# A helical minibinder against EutP

The target was the ethanolamine utilization protein EutP from Enterococcaceae, or possibly one domain of it: MKKRIMIIGGKQSGKSTVANWLNDENKPLKKRQDAIYGAITIDIPAAYLENTCMYKYIFSLSQTAAIVLFLANGKDERSVYPPNFAKTFSCPVVGLVKSYDTIEEKQKAEAMLDQAGVRAPYFVFDIEDLELLKEKECWLAKLK

The starting design was a minibinder of 66 residues: QEEVEQYREQLEEMFKEFMPEEDKEEGLAMFRRLLAILAPQIGRDPEFEEIVAELEKKFEEEAKSQ

The predicted pose of the binder on its target:
């Protein structure tokens, strides 16, 4: 059974950058690639979170996920996640906070993940750093 | 110190999920790419770097043993 990394988040959460890094790709997900499946990812469209009819489908897709990445951006006005949404997943769930300019933005993103049921601690990621790592040798990808 | 240990627990839990039955090399490659996303937390904390090194060593030993 092939395992993938599921990526969930709002439109401005950095999903496509994370997916491209994981899949070793340089193009937006909306181009003529599979809209859901990357090479090693399951890319959940943000619009699915706006429609409760899609929740069962998201859960079904997660049956082939090794983990689920919940992305949050503190610059968003509101969370895309229903309360305790993360608790419906049987595999590990990991929270990723998009880099922020202020402590309030960090705290807001952390609150979104906490409300969604994602266990702390959370990992901060920076889209600019990921793009730089892709251009240069990846520090961790080169460790033996 | 307690924060580093909480990250260790999460990383160890994730590590277990990347041990696929068929291809440990693929699992290791996926885990390494995931760790690169987490690099800002790995930073310059020597204890955290040790945790990552331990996990990669365990992964390599598992891949070799099969």
């Amino acid at each position: 059974m092939k395992k993938r990394i599921m990526i969930i988040g709002g439109k401005q959460s950095g999903k496509s950058t994370v997916a491209n890094w994981l899949n070793d790709e340089n193009k937006p997900l909306k181009k003529r690639q599979d809209a859901i499946y990357g090479a090693i990812t399951i890319d959940i469209p943000a619009a699915y979170l706006e429609n409760t009819c899609m929740y069962k489908y998201i859960f079904s897709l997660s049956q082939t996920a090794a983990i689920v990445l919940f992305l949050a951006n503190g610059k968003d006005e509101r969370s895309v996640y229903p309360p305790n949404f993360a608790k419906t997943f049987s595999c590990p769930v990991v929270g990723l906070v998009k880099s922020y300019d202020t402590i309030e933005e960090k705290q807001k993103a952390e609150a979104m993940l906490d409300q969604a049921g994602v266990r702390a601690p959370y990992f901060v990621f920076d889209i600019e750093d990921l793009e730089l790592l892709k251009e240069k040798e990846c520090w961790l990808a080169k460790l033996k | 110190q307690e924060e580093v240990e909480q990250y260790r627990e999460q990383l160890e839990e994730m590590f277990k999920e990347f041990m696929p039955e068929e291809d440990k090399e693929e699992g290791l490659a996926m885990f390494r790419r995931l760790l690169a996303i987490l690099a800002p937390q790995i930073g310059r904390d020597p204890e955290f770097e040790e945790i990552v090194a331990e996990l990669e060593k365990k992964f390599e030993e598992e891949a070799k043993s099969q």

The site centred on a hydrophobic stretch of the target's strands, including Ile5, Leu69, Val94 and Phe123. Around it lay a helix bearing Trp21 and Leu22, and loops carrying Ile67, Arg119, Pro121 and Asp126. The binder laid its first two helices across this surface.

Every structure and every change in binding described here came from a computational model, and none was observed in an experiment. Each step made one or more swaps in the template, meaning the best design up to that point, and was compared with it.

## The strand face and its borders

The first step put glutamine in place of the binder's Leu34 and arginine in place of Gln41. Leu34 had rested against the target's Ile67 and Leu69, while Gln41 only grazed Tyr122, Phe123 and Val124. Predicted binding was far weaker, and the template stayed. The model could not place this variant reliably, so there were no new contacts to read. A polar amide among hydrophobic side chains was a plausible cause, though the arginine may have contributed.

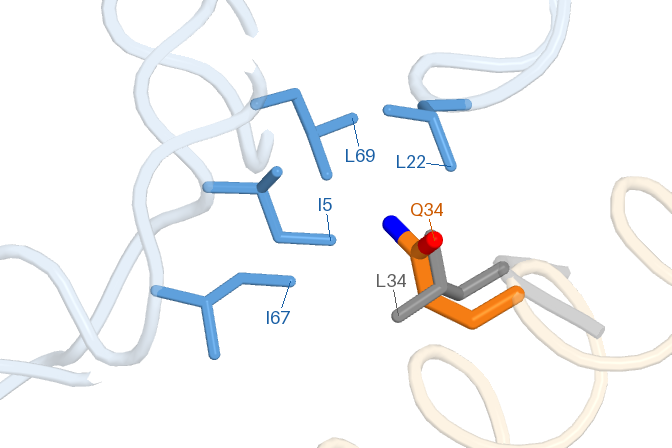
Glutamine in place of Leu34, overlaid on the earlier pose near target Ile5, Leu22, Ile67 and Leu69, with the old side chain gray, the new one orange and the target's residues blue. The close-ups each come from a single predicted structure, whose polar contacts are dashed; the text counts only contacts that most of the models share.

Next came phenylalanine in place of the binder's Tyr7, isoleucine in place of Leu38 and phenylalanine in place of Ile42. Tyr7 had lain along the target's Pro121, Tyr122 and Phe123, hydrogen bonding to the Tyr122 backbone. Leu38 had touched Phe123, and Ile42 had no regular partner. The variant ranked lower and was dropped. All three new residues reached Phe123, but Phe7 kept nothing else, and the binder's Gln10, Glu13 and Met14 also lost contacts. Removing the tyrosine hydroxyl may have loosened the first helix, although the swaps could not be separated.

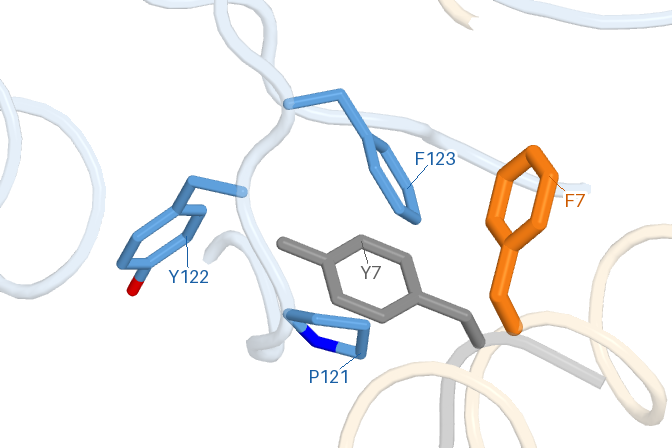
Phenylalanine in place of Tyr7, with target Pro121, Tyr122 and Phe123.

The third step changed the second helix, with lysine in place of Arg32, arginine in place of Pro40 and threonine in place of Gln41. Arg32 had hydrogen bonded to the backbone of the target's Leu143, Pro40 had no lasting contact, and Gln41 still only skimmed the strand. Predicted binding was much stronger, and this became the template. Lys32 gave up its contact, but Arg40 lay against the target's Val124 and formed salt bridges with Asp126 and Asp129. Thr41 met Phe123 and hydrogen bonded to the Val124 backbone, while the binder's Arg33 gained a salt bridge with Glu137. Together, the swaps seemed to have fastened a loosely held part of the helix.

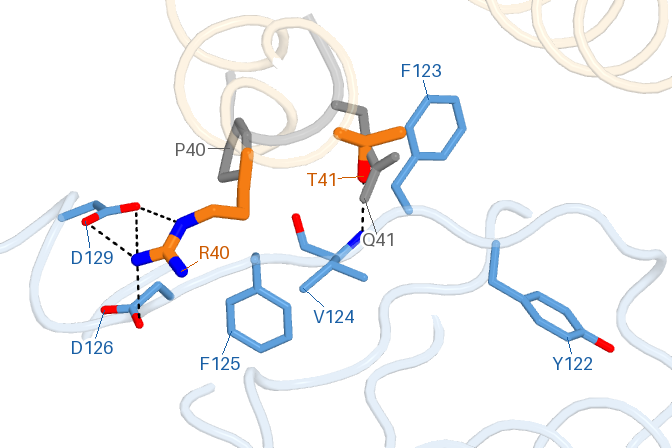
Arginine in place of Pro40 and threonine in place of Gln41, with target Tyr122 through Asp126, and Asp129.

## The periphery

Step four tried arginine in place of Glu49, a residue of the binder's third helix with no steady partner on the target. The rank was essentially unchanged, so the template was kept. Arg49 found no partner either, which probably explained why reversing the charge mattered so little.

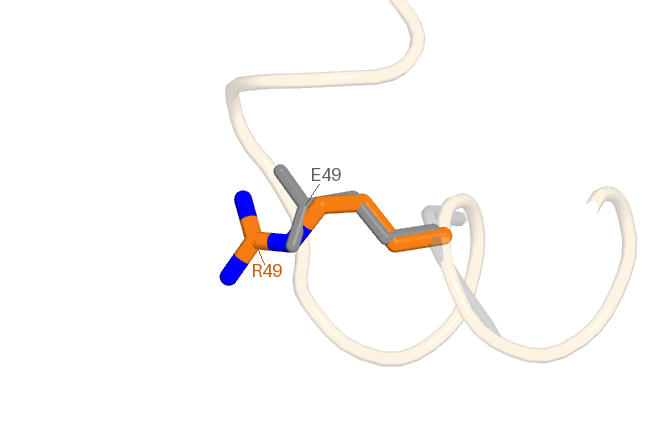
Arginine in place of Glu49, with no target residue near enough to draw.

Then came methionine in place of Glu21, in a binder loop that brushed the target's Lys3. By the model, this design was more likely to bind, and it took over as the template. Met21 was just as loosely in touch with Lys3, although the binder's Gln10 regained a hydrogen bond to the Arg119 backbone that had been lost in step three. The local contacts offered no explanation for the gain.

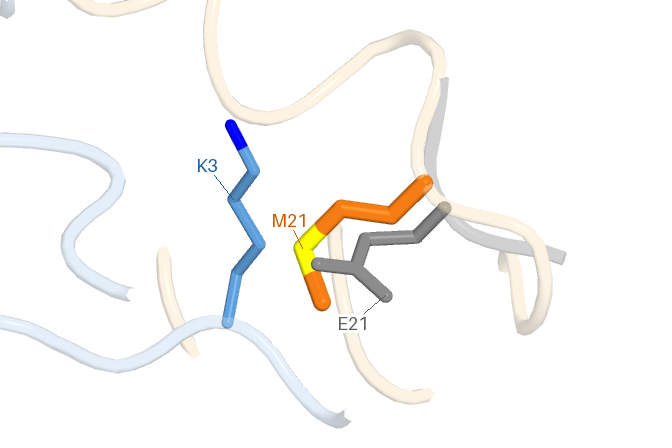
Methionine in place of Glu21, beside target Lys3.

## Along the first helix

Step six put glutamate in place of the binder's Gln10, which had touched the target's Pro121 and Phe123 and hydrogen bonded to the backbone at Arg119 and Pro121. The design ranked far lower and was discarded. No trustworthy pose emerged, but the chemistry suggested a reason. Glutamine can donate hydrogen bonds to backbone carbonyls, whereas charged glutamate, despite its similar shape, cannot.

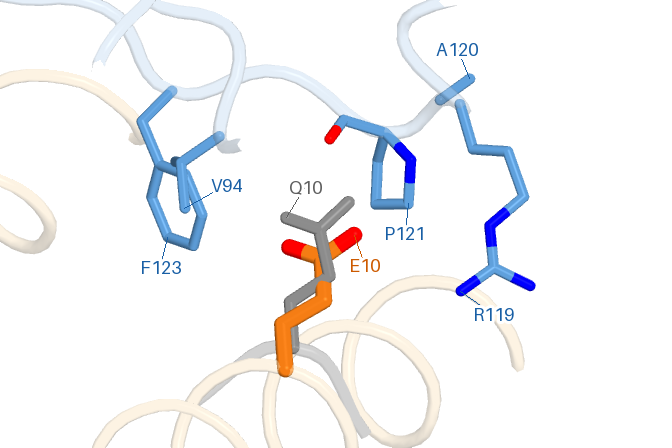
Glutamate in place of Gln10, overlaid on the earlier pose near target Val94, Arg119, Ala120, Pro121 and Phe123.

The seventh step combined arginine in place of the binder's Glu12 with isoleucine in place of Met14. Glu12 had no consistent contact, while Met14 reached the target's Val94 and Phe123. Predicted binding weakened, and the template held. Arg12 remained unengaged, and Ile14 kept only Val94. The binder's Gln10 also lost its bond to Arg119, and Phe18 lost Ile67. A shorter, branched side chain perhaps fitted less well than flexible methionine, though it was not tested alone.

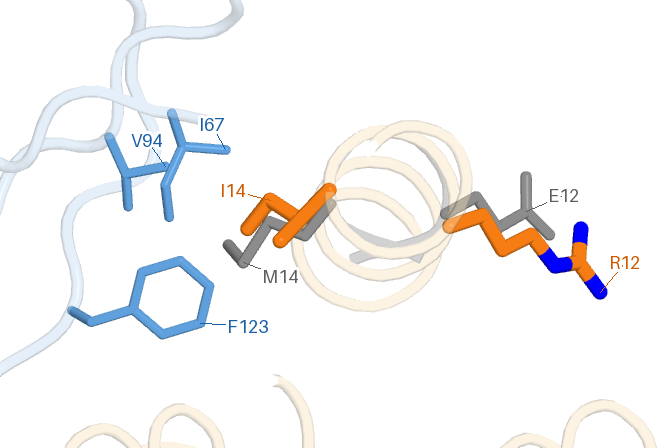
Isoleucine in place of Met14 and arginine in place of Glu12, with target Ile67, Val94 and Phe123.

Step eight used alanine in place of both Gln6 and Glu17 of the binder. Gln6 had leaned on the target's Pro121, and Glu17 on Ala66, Ile67 and Pro92. This design ranked higher, and both swaps were carried forward. Ala6 still touched Pro121, while Ala17 retained only Ala66, so added contact was not the reason. Alanine favors helices, and removing a charge beside nonpolar residues may have helped, but neither swap could claim the credit alone.

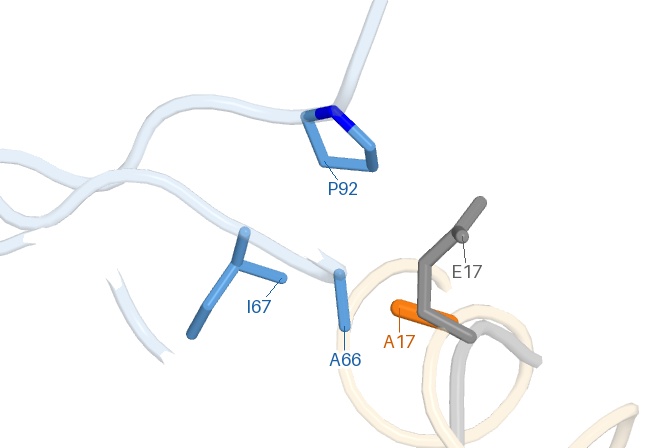
Alanine in place of Glu17, with target Ala66, Ile67 and Pro92.

## The second helix and the turn before it

Step nine introduced arginine in place of the binder's Glu26 and valine in place of Thr41. Glu26 had formed a salt bridge with the target's Lys2, and Thr41 had touched Phe123 and bonded to the Val124 backbone. The model judged the variant much less likely to bind, and it was set aside. Arg26 hydrogen bonded to the backbone of the target's Lys3 and Ala39, but lost the salt bridge and came close to the positive Arg4. Val41 touched Val124 and Phe125 with no hydroxyl to offer. Charge repulsion, the missing bond at position 41, or both could have been responsible.

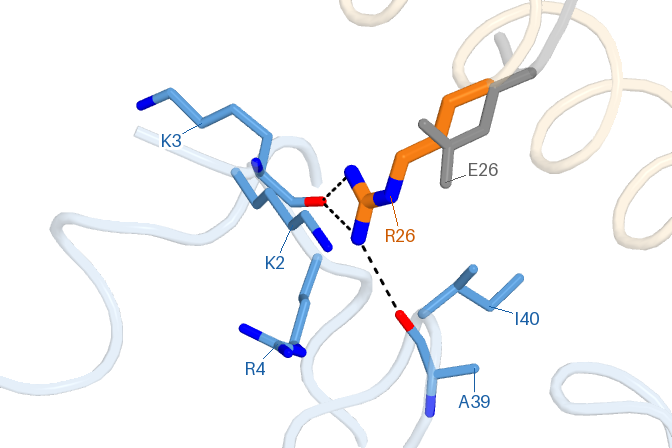
Arginine in place of Glu26, with target Lys2, Lys3, Arg4, Ala39 and Ile40.

The tenth step tested leucine in place of the binder's Arg40, which had rested on the target's Val124 and paired with Asp126 and Asp129. Predicted binding was much weaker, leaving the template as it was. Leu40 touched Asp129 and Leu133, but could make no salt bridge. With only this swap involved, the likely lesson was that hydrophobic contact could not replace positive charge beside those aspartates.

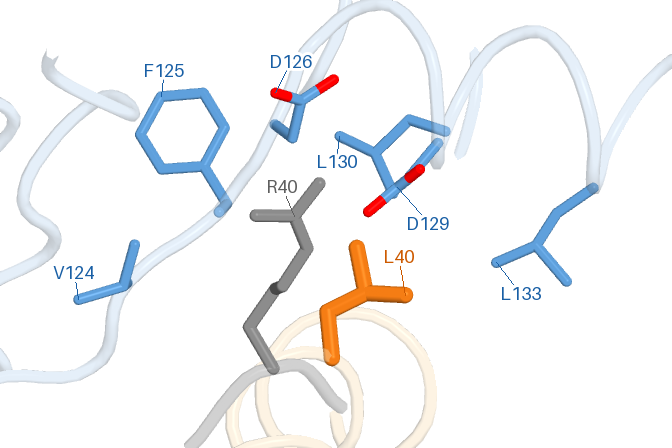
Leucine in place of Arg40, with target Val124, Phe125, Asp126, Asp129, Leu130 and Leu133.

After that came alanine in place of Pro20, at the end of the binder's first helix and without any regular target contact. The design ranked higher and became the template. Ala20 found no partner either, and the only change elsewhere brought the binder's Arg33 near the like charge of the target's Lys134. The contacts did not account for the gain, which may have come from a more accommodating backbone.

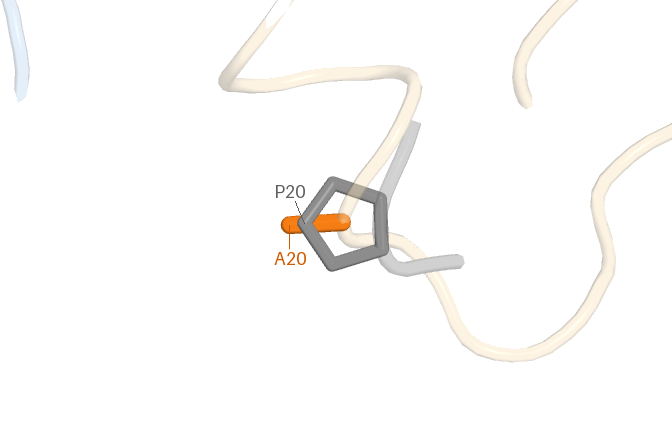
Alanine in place of Pro20, with no target residue within drawing range.

## The Ile67 and Pro121 regions

Step twelve brought valine in place of the binder's Ala6 and leucine in place of Phe18. Ala6 had touched the target's Pro121, and Phe18 had spanned Ile5, Ala66 and Ile67. Predicted binding was weaker, so neither swap was kept. Val6 preserved its contact, but Leu18 held only Ile67, and the binder's Met14 and Ala17 now touched that residue too. The aromatic ring probably covered this patch better, although valine's poorer fit to helices might also have counted.

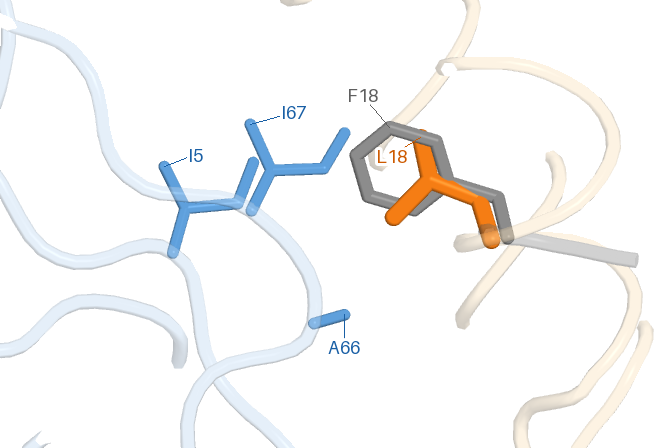
Leucine in place of Phe18, with target Ile5, Ala66 and Ile67.

Step thirteen paired lysine in place of the binder's Gln10 with leucine in place of Met21. Gln10 had been bonded to the target's backbone at Arg119 and Pro121, while Met21 hovered by Lys2 and Lys3. The rank hardly moved, and the template remained. Lys10 kept the contacts with Pro121 and Phe123 and bonded to the Val93 backbone instead. Leu21 settled against Lys3, and the binder's Glu13 lost its salt bridge with Arg119. Lysine, like glutamine and unlike glutamate, is a hydrogen bond donor, which may explain why it was tolerated in this pair.

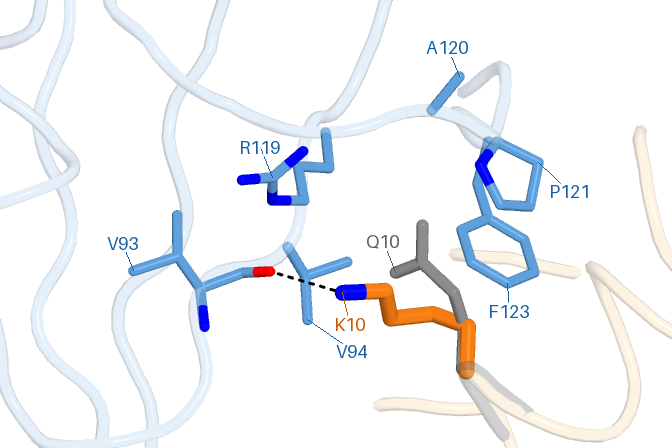
Lysine in place of Gln10, with target Val93, Val94, Arg119, Ala120, Pro121 and Phe123.

## From the strand edge to Trp21

Step fourteen made a single swap, leucine in place of the binder's Thr41, the residue touching the target's Phe123 and bonded to the Val124 backbone. This design ranked far lower and was not kept. Like valine earlier, Leu41 touched Val124 and Phe125 without a hydrogen bond. The binder's Ile37 also lost Phe125, and Arg40 lost Val124. Both results suggested that the strand edge suited a small side chain with a hydroxyl.

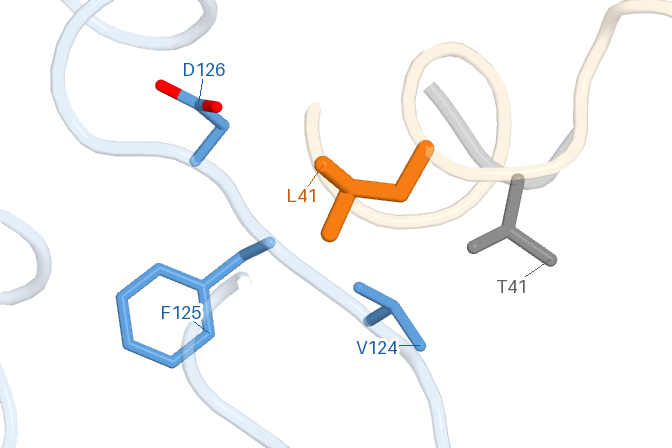
Leucine in place of Thr41, with the old binder overlaid on the new pose beside target Val124, Phe125 and Asp126.

Next was leucine in place of the binder's Ala36, which had sat against the target's Trp21. By the model, the variant was less likely to bind, and the template stood. Leu36 kept Trp21 and added Trp139 and Leu140, but the binder's Arg33 lost its salt bridge with Glu137. The extra bulk may have rearranged this part of the site at a cost the new contacts did not repay.

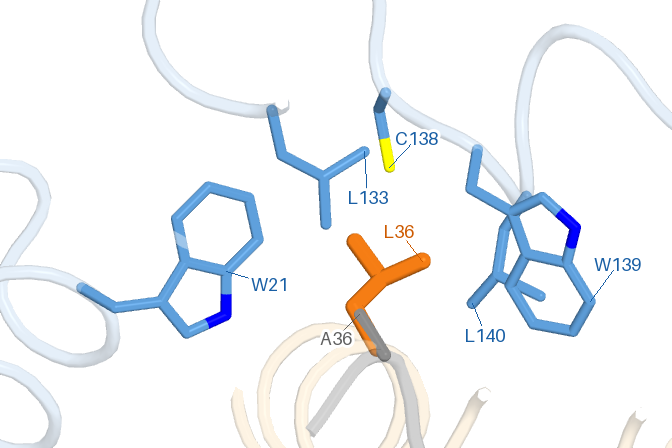
Leucine in place of Ala36, with target Trp21, Leu133, Cys138, Trp139 and Leu140.

Step sixteen placed methionine in place of the binder's Leu34, which by then touched the target's Leu69. Predicted binding was about the same, and leucine stayed. Met34 reached both Ile67 and Leu69, while the binder's Gln10 lost its packing against Pro121. Taken with the glutamine of step one, this suggested that hydrophobic character mattered more here than exact shape.

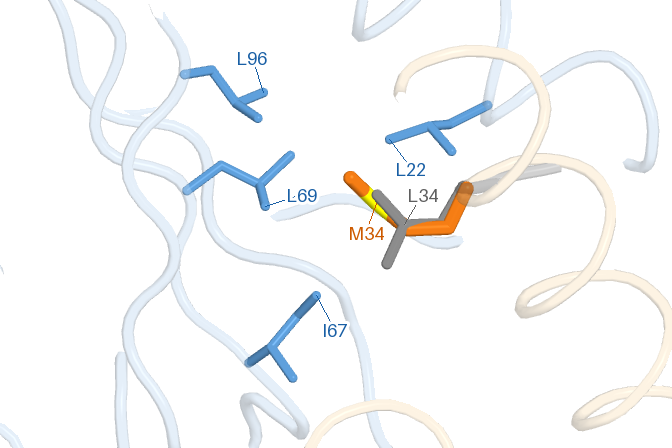
Methionine in place of Leu34, with target Leu22, Ile67, Leu69 and Leu96.

## The Pro121 loop and the aspartates

Step seventeen put serine in place of the binder's Ala6, phenylalanine in place of Tyr7 and glutamate in place of Arg40. Ala6 had touched the target's Pro121, Tyr7 had run from Pro121 to Phe123 with a bond to the Tyr122 backbone, and Arg40 had paired with Asp126 and Asp129. The variant ranked far lower and was dropped. Ser6 only skimmed the loop, Phe7 lost the hydrogen bond, and Glu40 brought a negative charge close to Asp129. Given the leucine result at position 40, the lost salt bridges were a likely contributor, though all three swaps could have hurt.

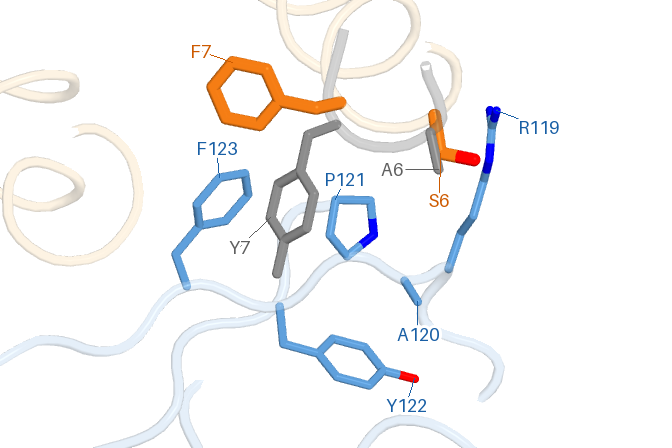
Phenylalanine in place of Tyr7 and serine in place of Ala6, with target Arg119 through Phe123.

Step eighteen tried lysine in place of the binder's Arg40, the partner of the target's Val124, Asp126 and Asp129. The model found the two designs about equally likely to bind, so arginine was retained. Lys40 preserved the Val124 contact and the salt bridges, suggesting that a positive charge on a long side chain was what counted.

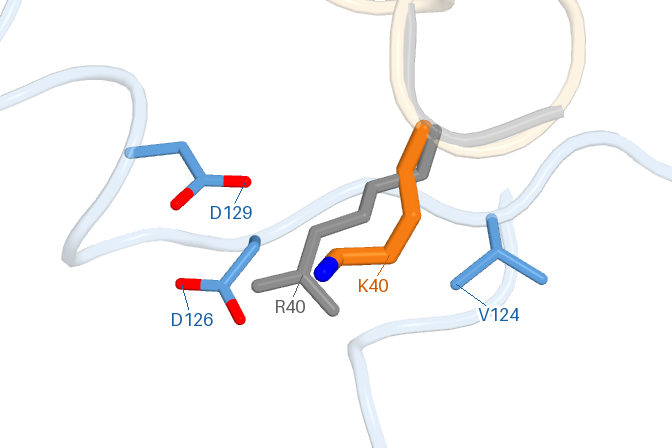
Lysine in place of Arg40, with target Val124, Asp126 and Asp129.

## What the target wanted

The best design was the template from step eleven: QEEVEAYREQLEEMFKAFMAMEDKEEGLAMFKRLLAILARTIGRDPEFEEIVAELEKKFEEEAKSQ

It carried Ala6, Ala17, Ala20, Met21, Lys32, Arg40 and Thr41 as its changes from the start. It ranked far higher than the starting design, and the model was confident in its interface.

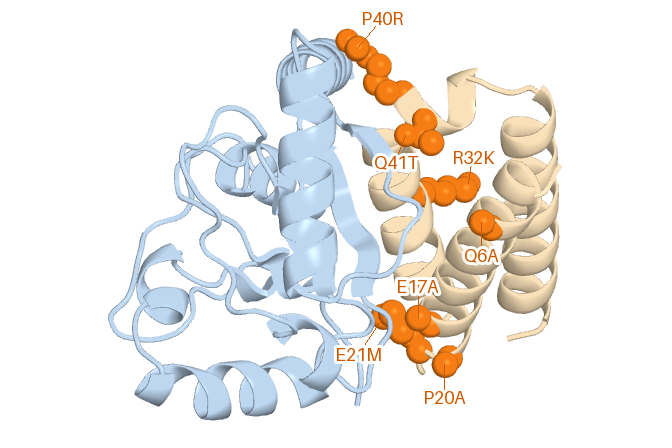
The whole final complex, with the target pale blue, the binder pale orange and the side chains that differ from the start as orange spheres.

The predictions favored a hydrophobic centre with well-matched polar groups around it. The binder's Leu11, Met14, Phe18, Met30, Leu34, Ile37 and Leu38 covered the target's nonpolar surface, and methionine served equally well at 34. Single swaps gave the clearest evidence at the edges: a hydrogen bond donor at binder position 10 for the target's backbone, arginine or lysine at 40 for Asp126 and Asp129, threonine at 41 for the Val124 backbone, and a small residue at 36 against Trp21. Arg33, never swapped, paired with the target's Asp24 and Glu137. Combined swaps gave more tentative support for keeping the binder's Tyr7, Met14, Phe18 and Glu26, and for alanine at 6 and 17. Ala20 and Met21 helped for reasons the contacts did not reveal.

The model disfavored a negative charge at binder position 10, loss of the positive charge at 40, a purely hydrophobic side chain at 41, extra bulk at 36 and, less certainly, a polar residue at 34.